Design review: a 90-residue minibinder against a GntR family transcriptional regulator

The target is a GntR family transcriptional regulator from an Acidobacteriota bacterium; the chain used may be a single domain of it. Proteins of this family typically bind DNA and control transcription.

Target sequence: MTSSSGSRIVSYDIRTLNTPGVVLDLLIDPASAVPIYAQVVEQIRRLVAAGGLCDGDKLPSVRDLAASLRINRNTAAKAYQLLETEGVLKSRPGQGTFIATGGSRWSSAERLRRVSASIDQALVEAYHLEVPLADLPDLLAKRIAAFKEGRK

Starting minibinder: SLEARLEALKEAVKGSNDAVDLYIYAISVAKTAQMMAERGMTEYFAEAIRALETIERKAPKVKHEQLREQLQDNVRRSLREVRELRAAAQ

Co-folded model of the target and the binder:
């Protein structure tokens, strides 16, 4: 079940008609250049987007997640805090942490604002690296095509 | 809809060889099949199984040993669960 290497697998209970249980099955690589909390955040986002985690699904506690992934509790807490701020998770006092119901708490406008902020950061970097802004539309098109191809 | 989700997942599986992608897709196919079972949509189980079998065929090609092992374990569990759903529906 658990690998003898740096990768971690949580005991996995696929939700069944008669077997309640929530196990967050993530594929964490401690040797990656991507921080562990960011790997957790991204995989939860992707599971929600792909339907592997659905509205109202209960997630493990910070303590249980940290134990299962063999990561620091502060790292697990940071991941959950970011996801709550983004509206992906919602805590219910005395009941635990859940995938937010009723869709994202962010409007379409807020979603675009957040993406735009990331694009603004890239524009600042392009300016400092002296990449002509006129080249960016073609660059973005190439990055979108590469993104679609890698996800196929 | 669950039908549209399964179709999107089938296409996503065909288009990726990335271990984390395939890991997420296997979980998502299995979850979708579970939800279909709850709604009596049993005609989709064979399609879900084929998507998972595609992941199973791709998994040995993942070069990172630890990621490969974990992907293989995940897809085997997902296949077992959906095959059980199909068997129970017959």
């Amino acid at each position: 079940m658990t690998s003898s290497s740096g990768s971690r697998i949580v005991s996995y209970d696929i939700r069944t008609l008669n077997t309640p249980g929530v196990v967050l099955d993530l594929l964490i690589d401690p040797a990656s250049a991507v921080p562990i909390y960011a790997q957790v955040v991204e995989q939860i986002r992707r599971l929600v987007a792909a339907g592997g985690l659905c509205d109202g699904d209960k997630l493990p506690s910070v303590r249980d997640l940290a134990a299962s992934l063999r990561i620091n509790r502060n790292t697990a807490a940071k991941a959950y805090q970011l996801l709550e701020t983004e509206g992906v998770l919602k805590s219910r006092p005395g009941q635990g942490t859940f995938i937010a119901t009723g869709g994202s708490r962010w409007s379409s406008a807020e979603r675009l604002r957040r993406v735009s902020a990331s694009i603004d950061q890239a524009l600042v970097e392009a300016y400092h690296l002296e990449v002509p802004l006129a080249d960016l539309p073609d660059l973005l098109a190439k990055r979108i095509a590469a993104f679609k191809e890698g996800r196929k | 809809s669950l039908e549209a989700r399964l179709e999107a997942l089938k296409e996503a599986v065909k288009g990726s060889n990335d271990a984390v992608d395939l890991y997420i897709y296997a979980i998502s196919v299995a979850k979708t099949a579970q939800m279909m079972a709850e709604r009596g949509m049993t005609e989709y189980f064979a399609e879900a199984i084929r998507a998972l079998e595609t992941i199973e065929r791709k998994a040995p090609k993942v070069k990172h040993e630890q990621l490969r092992e974990q992907l293989q374990d995940n897809v085997r569990r997902s296949l077992r669960e959906v095959r059980e759903l199909r068997a129970a529906a017959q």

The starting design was a helical minibinder that met the target mainly through helix 2, with support from helices 1 and 4. On helix 2, binder V20, I24 and I27 lay against a target patch that included Q43 and L47, while binder D21 formed a salt bridge with target R46. Binder Y23 sat over target loop residues D25, L26 and L27 and hydrogen-bonded to D25. Further along, binder S28 and K31 met target A50, G52 and C54, with K31 also paired to target D57, and M35 rested on C54. Helix 4 placed L67 and Q70 near target L27 and R77 in a salt bridge with target D25. From helix 1, R5 touched target G51.

Everything below, structures and outcomes alike, was computed by models, and no experiment has checked any of it. Each step was compared with the baseline, meaning the best design so far.

1. The first step made one change on helix 2 of the binder, M35->Q. It was level with the baseline by the score, so the starting design stayed in place. M35 had packed against target C54, whereas Q35 made only marginal contact there. The pose moved a little, and binder N74 on helix 4 picked up a hydrogen bond to target D25. That new polar contact may have offset the weaker one at C54.

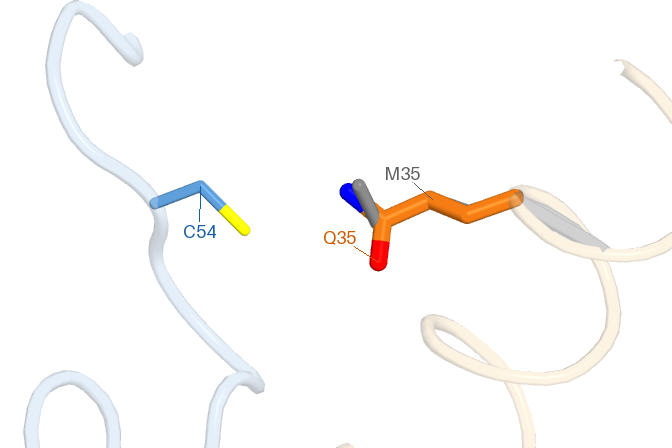
The M35->Q change beside target C54, with the old side chain in gray, the new one in orange and the target residue in blue. Dashes in these pictures mark polar contacts in a single prediction; some don't hold up in repeat predictions, and the text doesn't count them.

2. Next came L67->H, on helix 4 of the binder. This variant was predicted to bind more tightly than the starting design and became the new baseline. L67 had packed on target L27 alone; H67 kept that contact and also lay against target D29, in a slightly shifted pose. Histidine is polar as well as aromatic, which may suit a spot where a greasy leucine and an acidic aspartate sit close together.

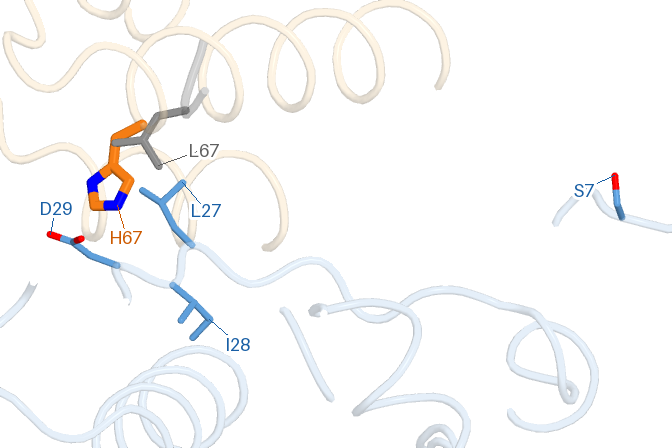
The L67->H change, shown with target residues S7, L27, I28 and D29.

3. Two changes on helix 2 were made together, K31->Y + Q34->W. The pair was far inferior to the baseline by the score and was dropped. Y31 still packed on target G52 and C54, but the salt bridge between K31 and target D57 had become a hydrogen bond. W34, like Q34 before it, had no steady contact with the target. Binder M35 also lost its packing on C54 as the pose shifted. Losing a positive charge opposite D57 may have contributed, but the two changes were not separated.

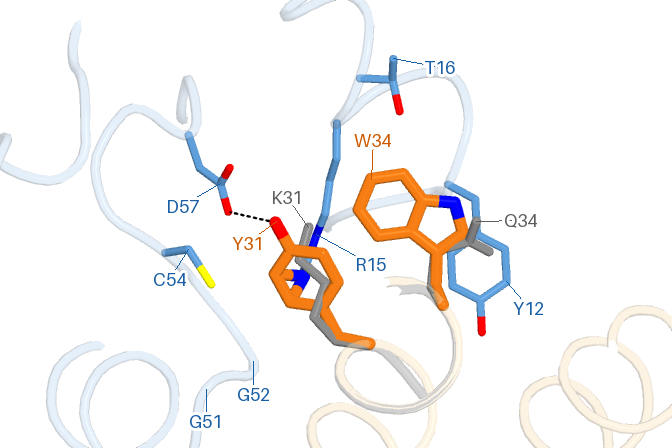
The K31->Y and Q34->W changes, shown with target residues Y12, R15, T16, G51, G52, C54 and D57.

4. Position 31 was changed again, this time as K31->R alone. Its predicted binding was essentially unchanged, and the baseline was kept. The arginine reproduced what the lysine had done, packing on target G52 and C54 and forming a salt bridge with target D57, despite a small shift in pose. Both side chains are long and positively charged, which probably explains why the exchange mattered so little.

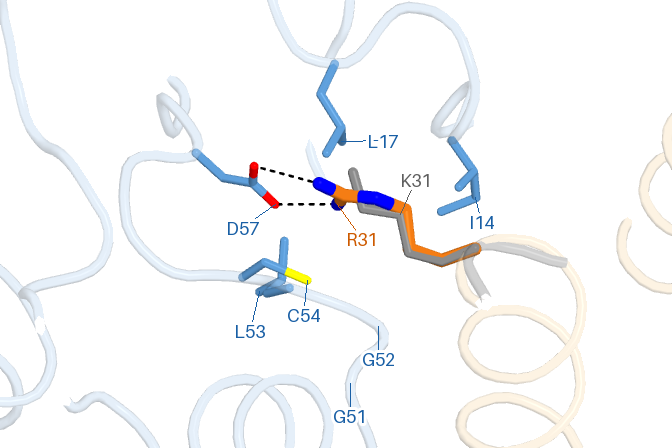
The K31->R change, shown with target residues I14, L17, G51, G52, L53, C54 and D57.

5. This step combined L9->V on helix 1 with H67->I on helix 4. The double variant was predicted to bind more weakly than the baseline, which stayed as it was. V9 made the same marginal contact with target A50 as L9 had. At position 67 the picture changed more: H67 had touched target L27 and D29, while I67 packed on target I9 instead. Binder S28 gained a hydrogen bond to the backbone of A50, evidently without making up the difference. Losing the polar ring beside D29 is a plausible cause, though the pairing leaves this open.

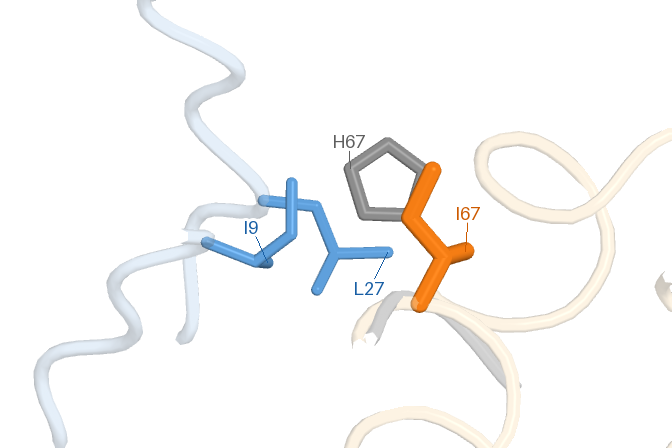
The H67->I change, shown with target residues I9 and L27.

6. The single change here was Y23->P, in the middle of helix 2. It was far inferior by the score, and the baseline was retained. In the baseline, Y23 packed across target D25, L26 and L27. The model could not place the proline variant reliably against the target, so no replacement contacts can be read from it. Proline tends to disrupt a helix and cannot offer an aromatic ring, and either property could account for the collapse.

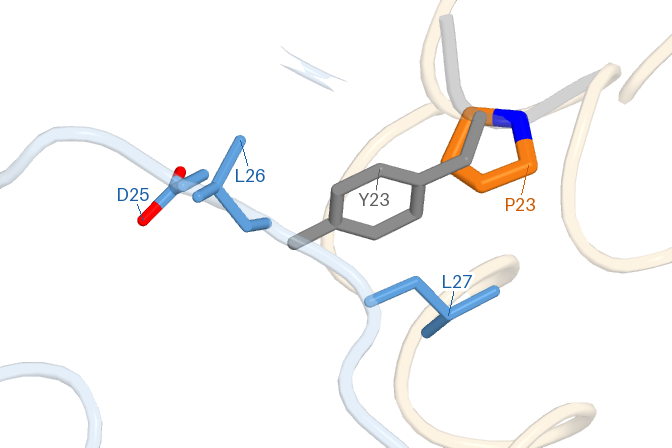
The Y23->P change, shown with target residues D25, L26 and L27.

7. K31->F on helix 2 was joined with R77->N on helix 4. Together they were predicted to bind much more weakly, and the baseline stood. K31 had packed on target G52 and C54 and paired with target D57, while R77 had formed a salt bridge with target D25. The variant had no dependable predicted pose, so its own contacts are unknown. Both changes removed a positive charge facing an acidic target residue, which may be why the prediction fell so far; their separate shares cannot be told.

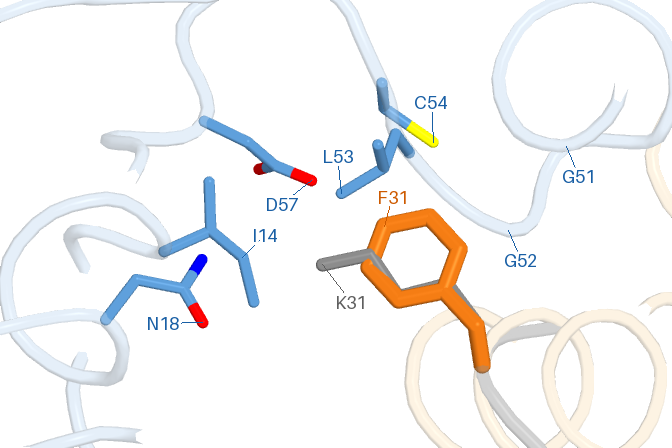
The K31->F change, shown with target residues I14, N18, G51, G52, L53, C54 and D57.

8. Three changes were made at once: K31->R + M35->N on helix 2, and N74->R on helix 4. The combination was superior to the baseline by the score and replaced it. R31 kept the packing on target G52 and C54 and the salt bridge with target D57. N35 had only a marginal contact with C54, where M35 had packed. R74 formed a salt bridge with target D25, which N74 had scarcely reached. Since K31->R alone had been level on this same baseline, the gain probably needed one or both of the other changes. The added charge pairing at D25 is a reasonable candidate, but it was not isolated.

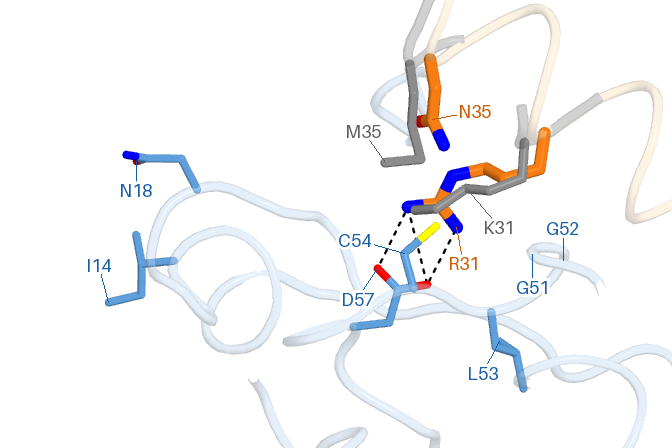
The K31->R and M35->N changes, shown with target residues I14, N18, G51, G52, L53, C54 and D57.

9. A19->Y was a single change on helix 2. The variant was predicted to bind more weakly, so the three-change design remained the baseline. Y19 packed on target L27, which A19 had only grazed, and binder Y23 gained a hydrogen bond to the backbone of target D25. Against that, binder V20 lost its packing on L27 and Y23 lost its packing on target L26. The large new ring may have crowded its neighbors, so that one contact was bought at the expense of others.

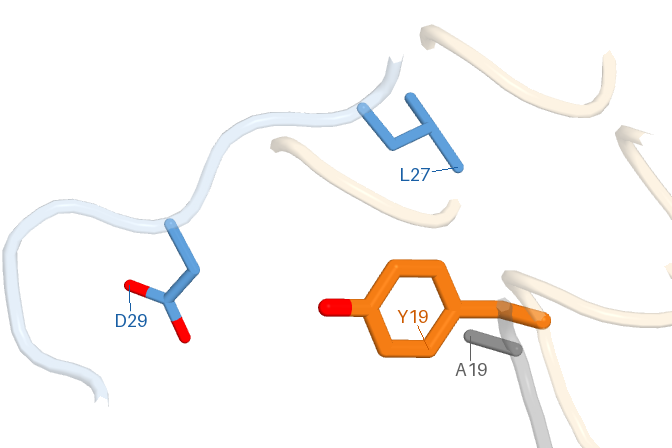
The A19->Y change, shown with target residues L27 and D29.

10. Another triple followed, Q34->R on helix 2 with E65->P + H67->F on helix 4. By the score it was on a par with the baseline, which was not replaced. Neither position 34 nor position 65 had steady contact with the target before or after. F67 kept the packing that H67 had made on target L27 and D29 and added target I28. An aromatic ring that still covers both L27 and D29 may be enough to hold this position, although the other two changes could have masked a small effect.

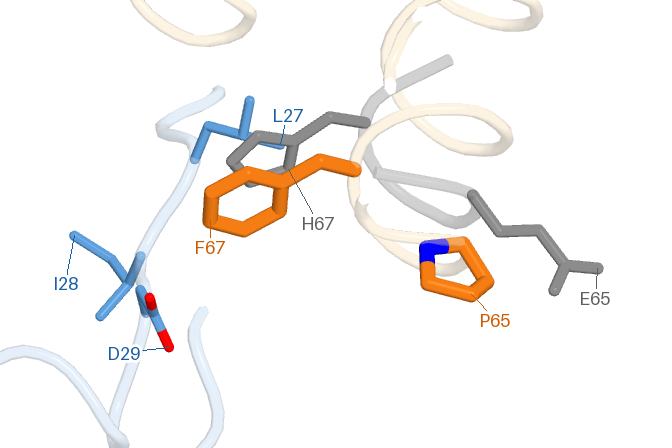
The H67->F and E65->P changes, shown with target residues L27, I28 and D29.

11. Two neighboring positions on helix 2 were changed together, D21->S + Y23->H. The pair was predicted to bind more tightly than the baseline and was carried forward. At position 21, a salt bridge with target R46 gave way to a hydrogen bond from S21 to the same residue. H23 kept the packing of Y23 on target D25, L26 and L27 and added hydrogen bonds to D25, through both its side chain and its backbone. Binder V20 lost its contact with L27. A smaller polar ring beside an acidic residue may explain part of the gain, but the two changes were never tested apart.

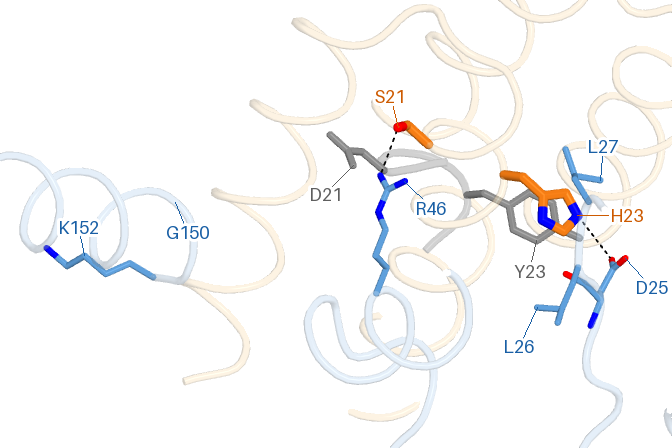
The Y23->H and D21->S changes, shown with target residues D25, L26, L27, R46, G150 and K152.

12. Q34->R returned, now as a lone change on helix 2. It was neither better nor worse by the score, and the baseline was unchanged. Q34 had made only a marginal contact with target S5, and R34 had no steady contact at all. With so little at stake at this position, a near-neutral result is unsurprising, even with a small shift in pose.

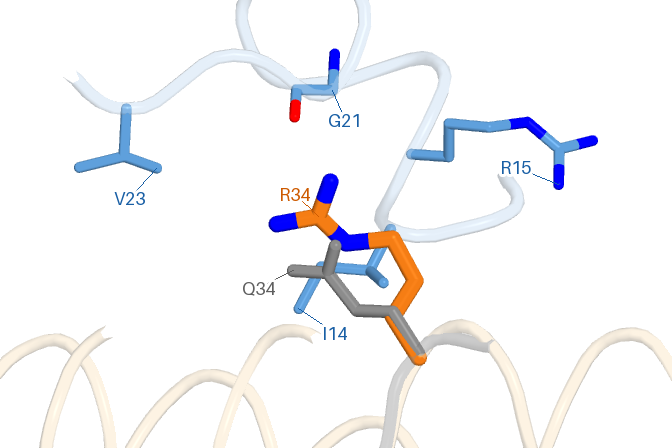
The Q34->R change, shown with target residues I14, R15, G21 and V23.

13. H67->L was paired with L85->H, both on helix 4. This variant was inferior to the baseline by the score and was set aside. H67 had packed on target L27 and D29 and hydrogen-bonded to the backbone of target I28. L67 kept L27 but otherwise packed on target I9. The slight contact of L85 with target S5 disappeared, and binder H23 lost its hydrogen bond to the backbone of D25. Leucine cannot hydrogen-bond through its side chain, which may have counted here, though L85->H cannot be excluded as a contributor.

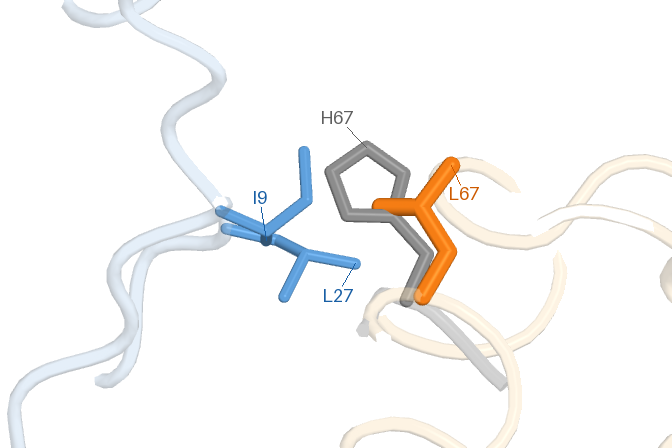
The H67->L change, shown with target residues I9 and L27.

14. The change in this step was E7->D, on helix 1. Predicted binding held steady, and the baseline stayed. Neither the glutamate nor the aspartate had steady contact with the target. The pose moved slightly, and binder E81 came to pack on target I14. The substitution keeps the negative charge and only shortens the side chain, so a small effect at an uninvolved position is plausible.

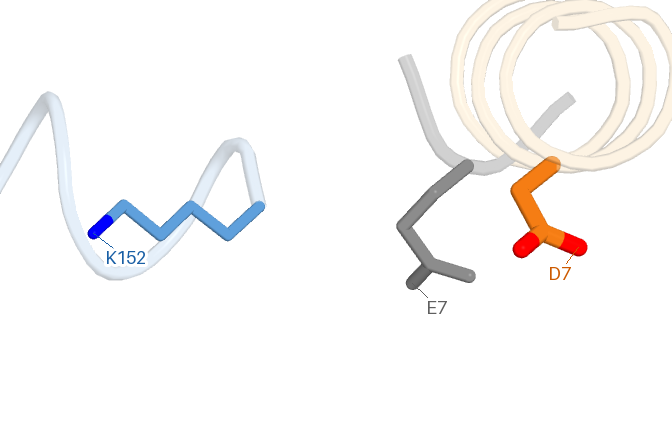
The E7->D change, shown with target residue K152.

15. R5->I, also on helix 1, was made alone. It was predicted to bind more weakly, and the baseline was kept. R5 had packed on target G51; I5 lost that contact and only skimmed target A50 in a shifted pose. Isoleucine is shorter than arginine and carries no charge, so it may simply not fill the same space at the edge of the interface.

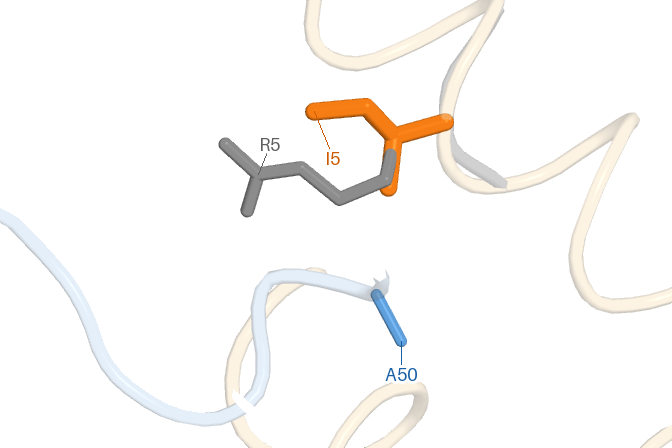
The R5->I change, shown with target residue A50.

16. Three changes came together: S21->Q + N35->I on helix 2, and R74->H on helix 4. The set was inferior by the score, leaving the baseline in place. The hydrogen bond from S21 to target R46 was reduced to a marginal contact by Q21. I35 did no more at target C54 than N35 had. H74 only grazed target D25, where R74 had formed a salt bridge. The weakened polar contacts at R46 and D25 may both have mattered, and this step cannot rank them.

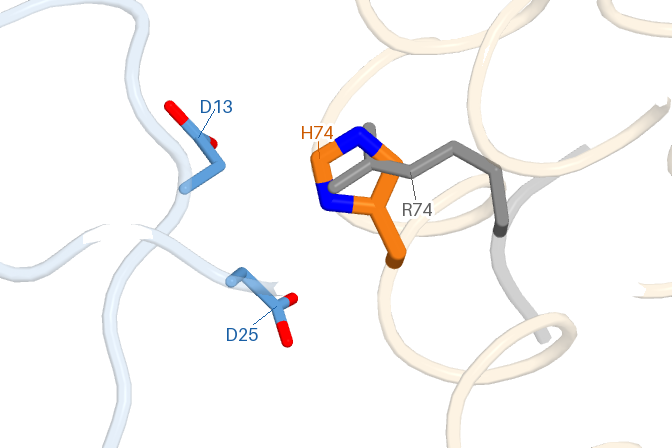
The R74->H change, shown with target residues D13 and D25.

17. E38->D on helix 2 was combined with L85->I on helix 4. The result was a tie with the baseline, which was not replaced. E38 had packed on target S5 and L85 had grazed it; neither D38 nor I85 kept a steady contact. The prediction therefore seems to place little weight on S5, although opposing effects of the two changes could have canceled.

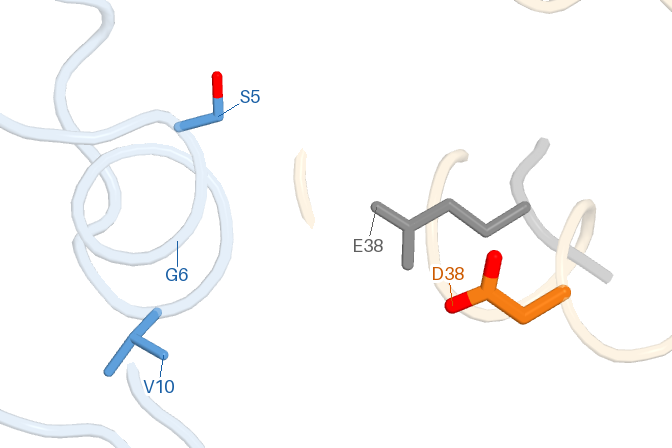
The E38->D change, shown with target residues S5, G6 and V10.

18. A8->Q was a single change on helix 1. No meaningful difference in predicted binding appeared, so the baseline stood. A8 had a marginal contact with target R151, and Q8 had none that was steady. Nearby, binder R5 moved its packing from target G51 to target A50. R5 still had a surface to rest on, which may be why little was lost.

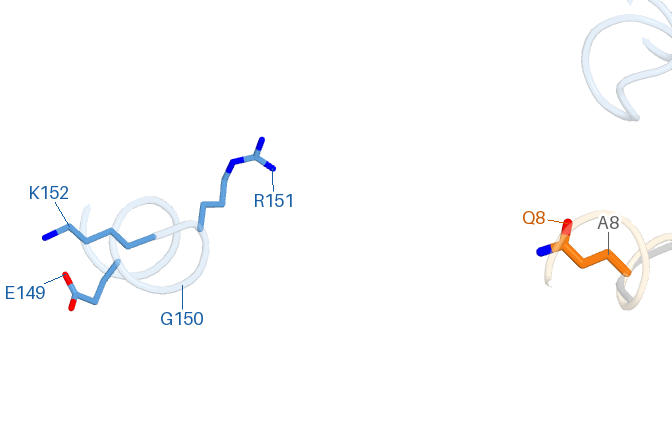
The A8->Q change, shown with target residues E149, G150, R151 and K152.

The best design overall was the one reached at step 11. It carried L67->H, K31->R, M35->N, N74->R, D21->S and Y23->H, and was far superior to the starting design by the score.

Best design: SLEARLEALKEAVKGSNDAVSLHIYAISVARTAQNMAERGMTEYFAEAIRALETIERKAPKVKHEQHREQLQDRVRRSLREVRELRAAAQ

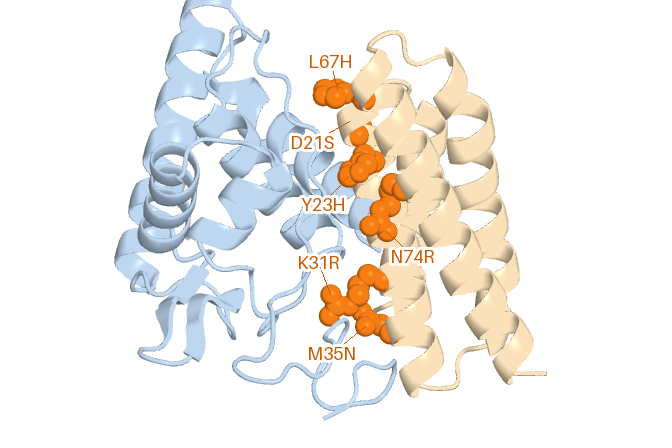
The whole complex, with the target in pale blue, the binder in pale orange and the side chains that differ from the starting design as orange spheres.

What the predictions favor is a binder that answers the acidic residues of this target with positive or polar side chains while keeping its greasy contacts on helix 2. Target D57 calls for a long, positively charged residue at binder position 31. Lysine and arginine served equally well there, while the variants with tyrosine or phenylalanine fell far behind, each alongside a second change. Target D25 appears to welcome arginine at positions 74 and 77, though neither was tested alone.

The loop from D25 to D29 favors side chains that combine a ring with polarity. At position 67, histidine did better than leucine, and the variants that returned to leucine or went to isoleucine lost ground. Phenylalanine held level in company with other changes, so covering both L27 and D29 may matter more than any single hydrogen bond. At position 23, histidine beside D25 came with a gain, shared with serine at position 21, and proline is best avoided.

Binder V20, I24 and I27 lay against the patch around Q43 and L47 in both the starting and the best design. They were never varied, so keeping them is a cautious choice rather than a tested one. A small residue is favored at position 19, where tyrosine disturbed its neighbors, and arginine is favored over isoleucine at position 5. A polar contact with target R46 from position 21 looks useful, but its worth was not isolated. Packing on C54 from position 35 seems dispensable, since glutamine there cost nothing noticeable. Positions 7, 8 and 34 tolerated the changes made to them, which makes them poor places to look for large predicted gains.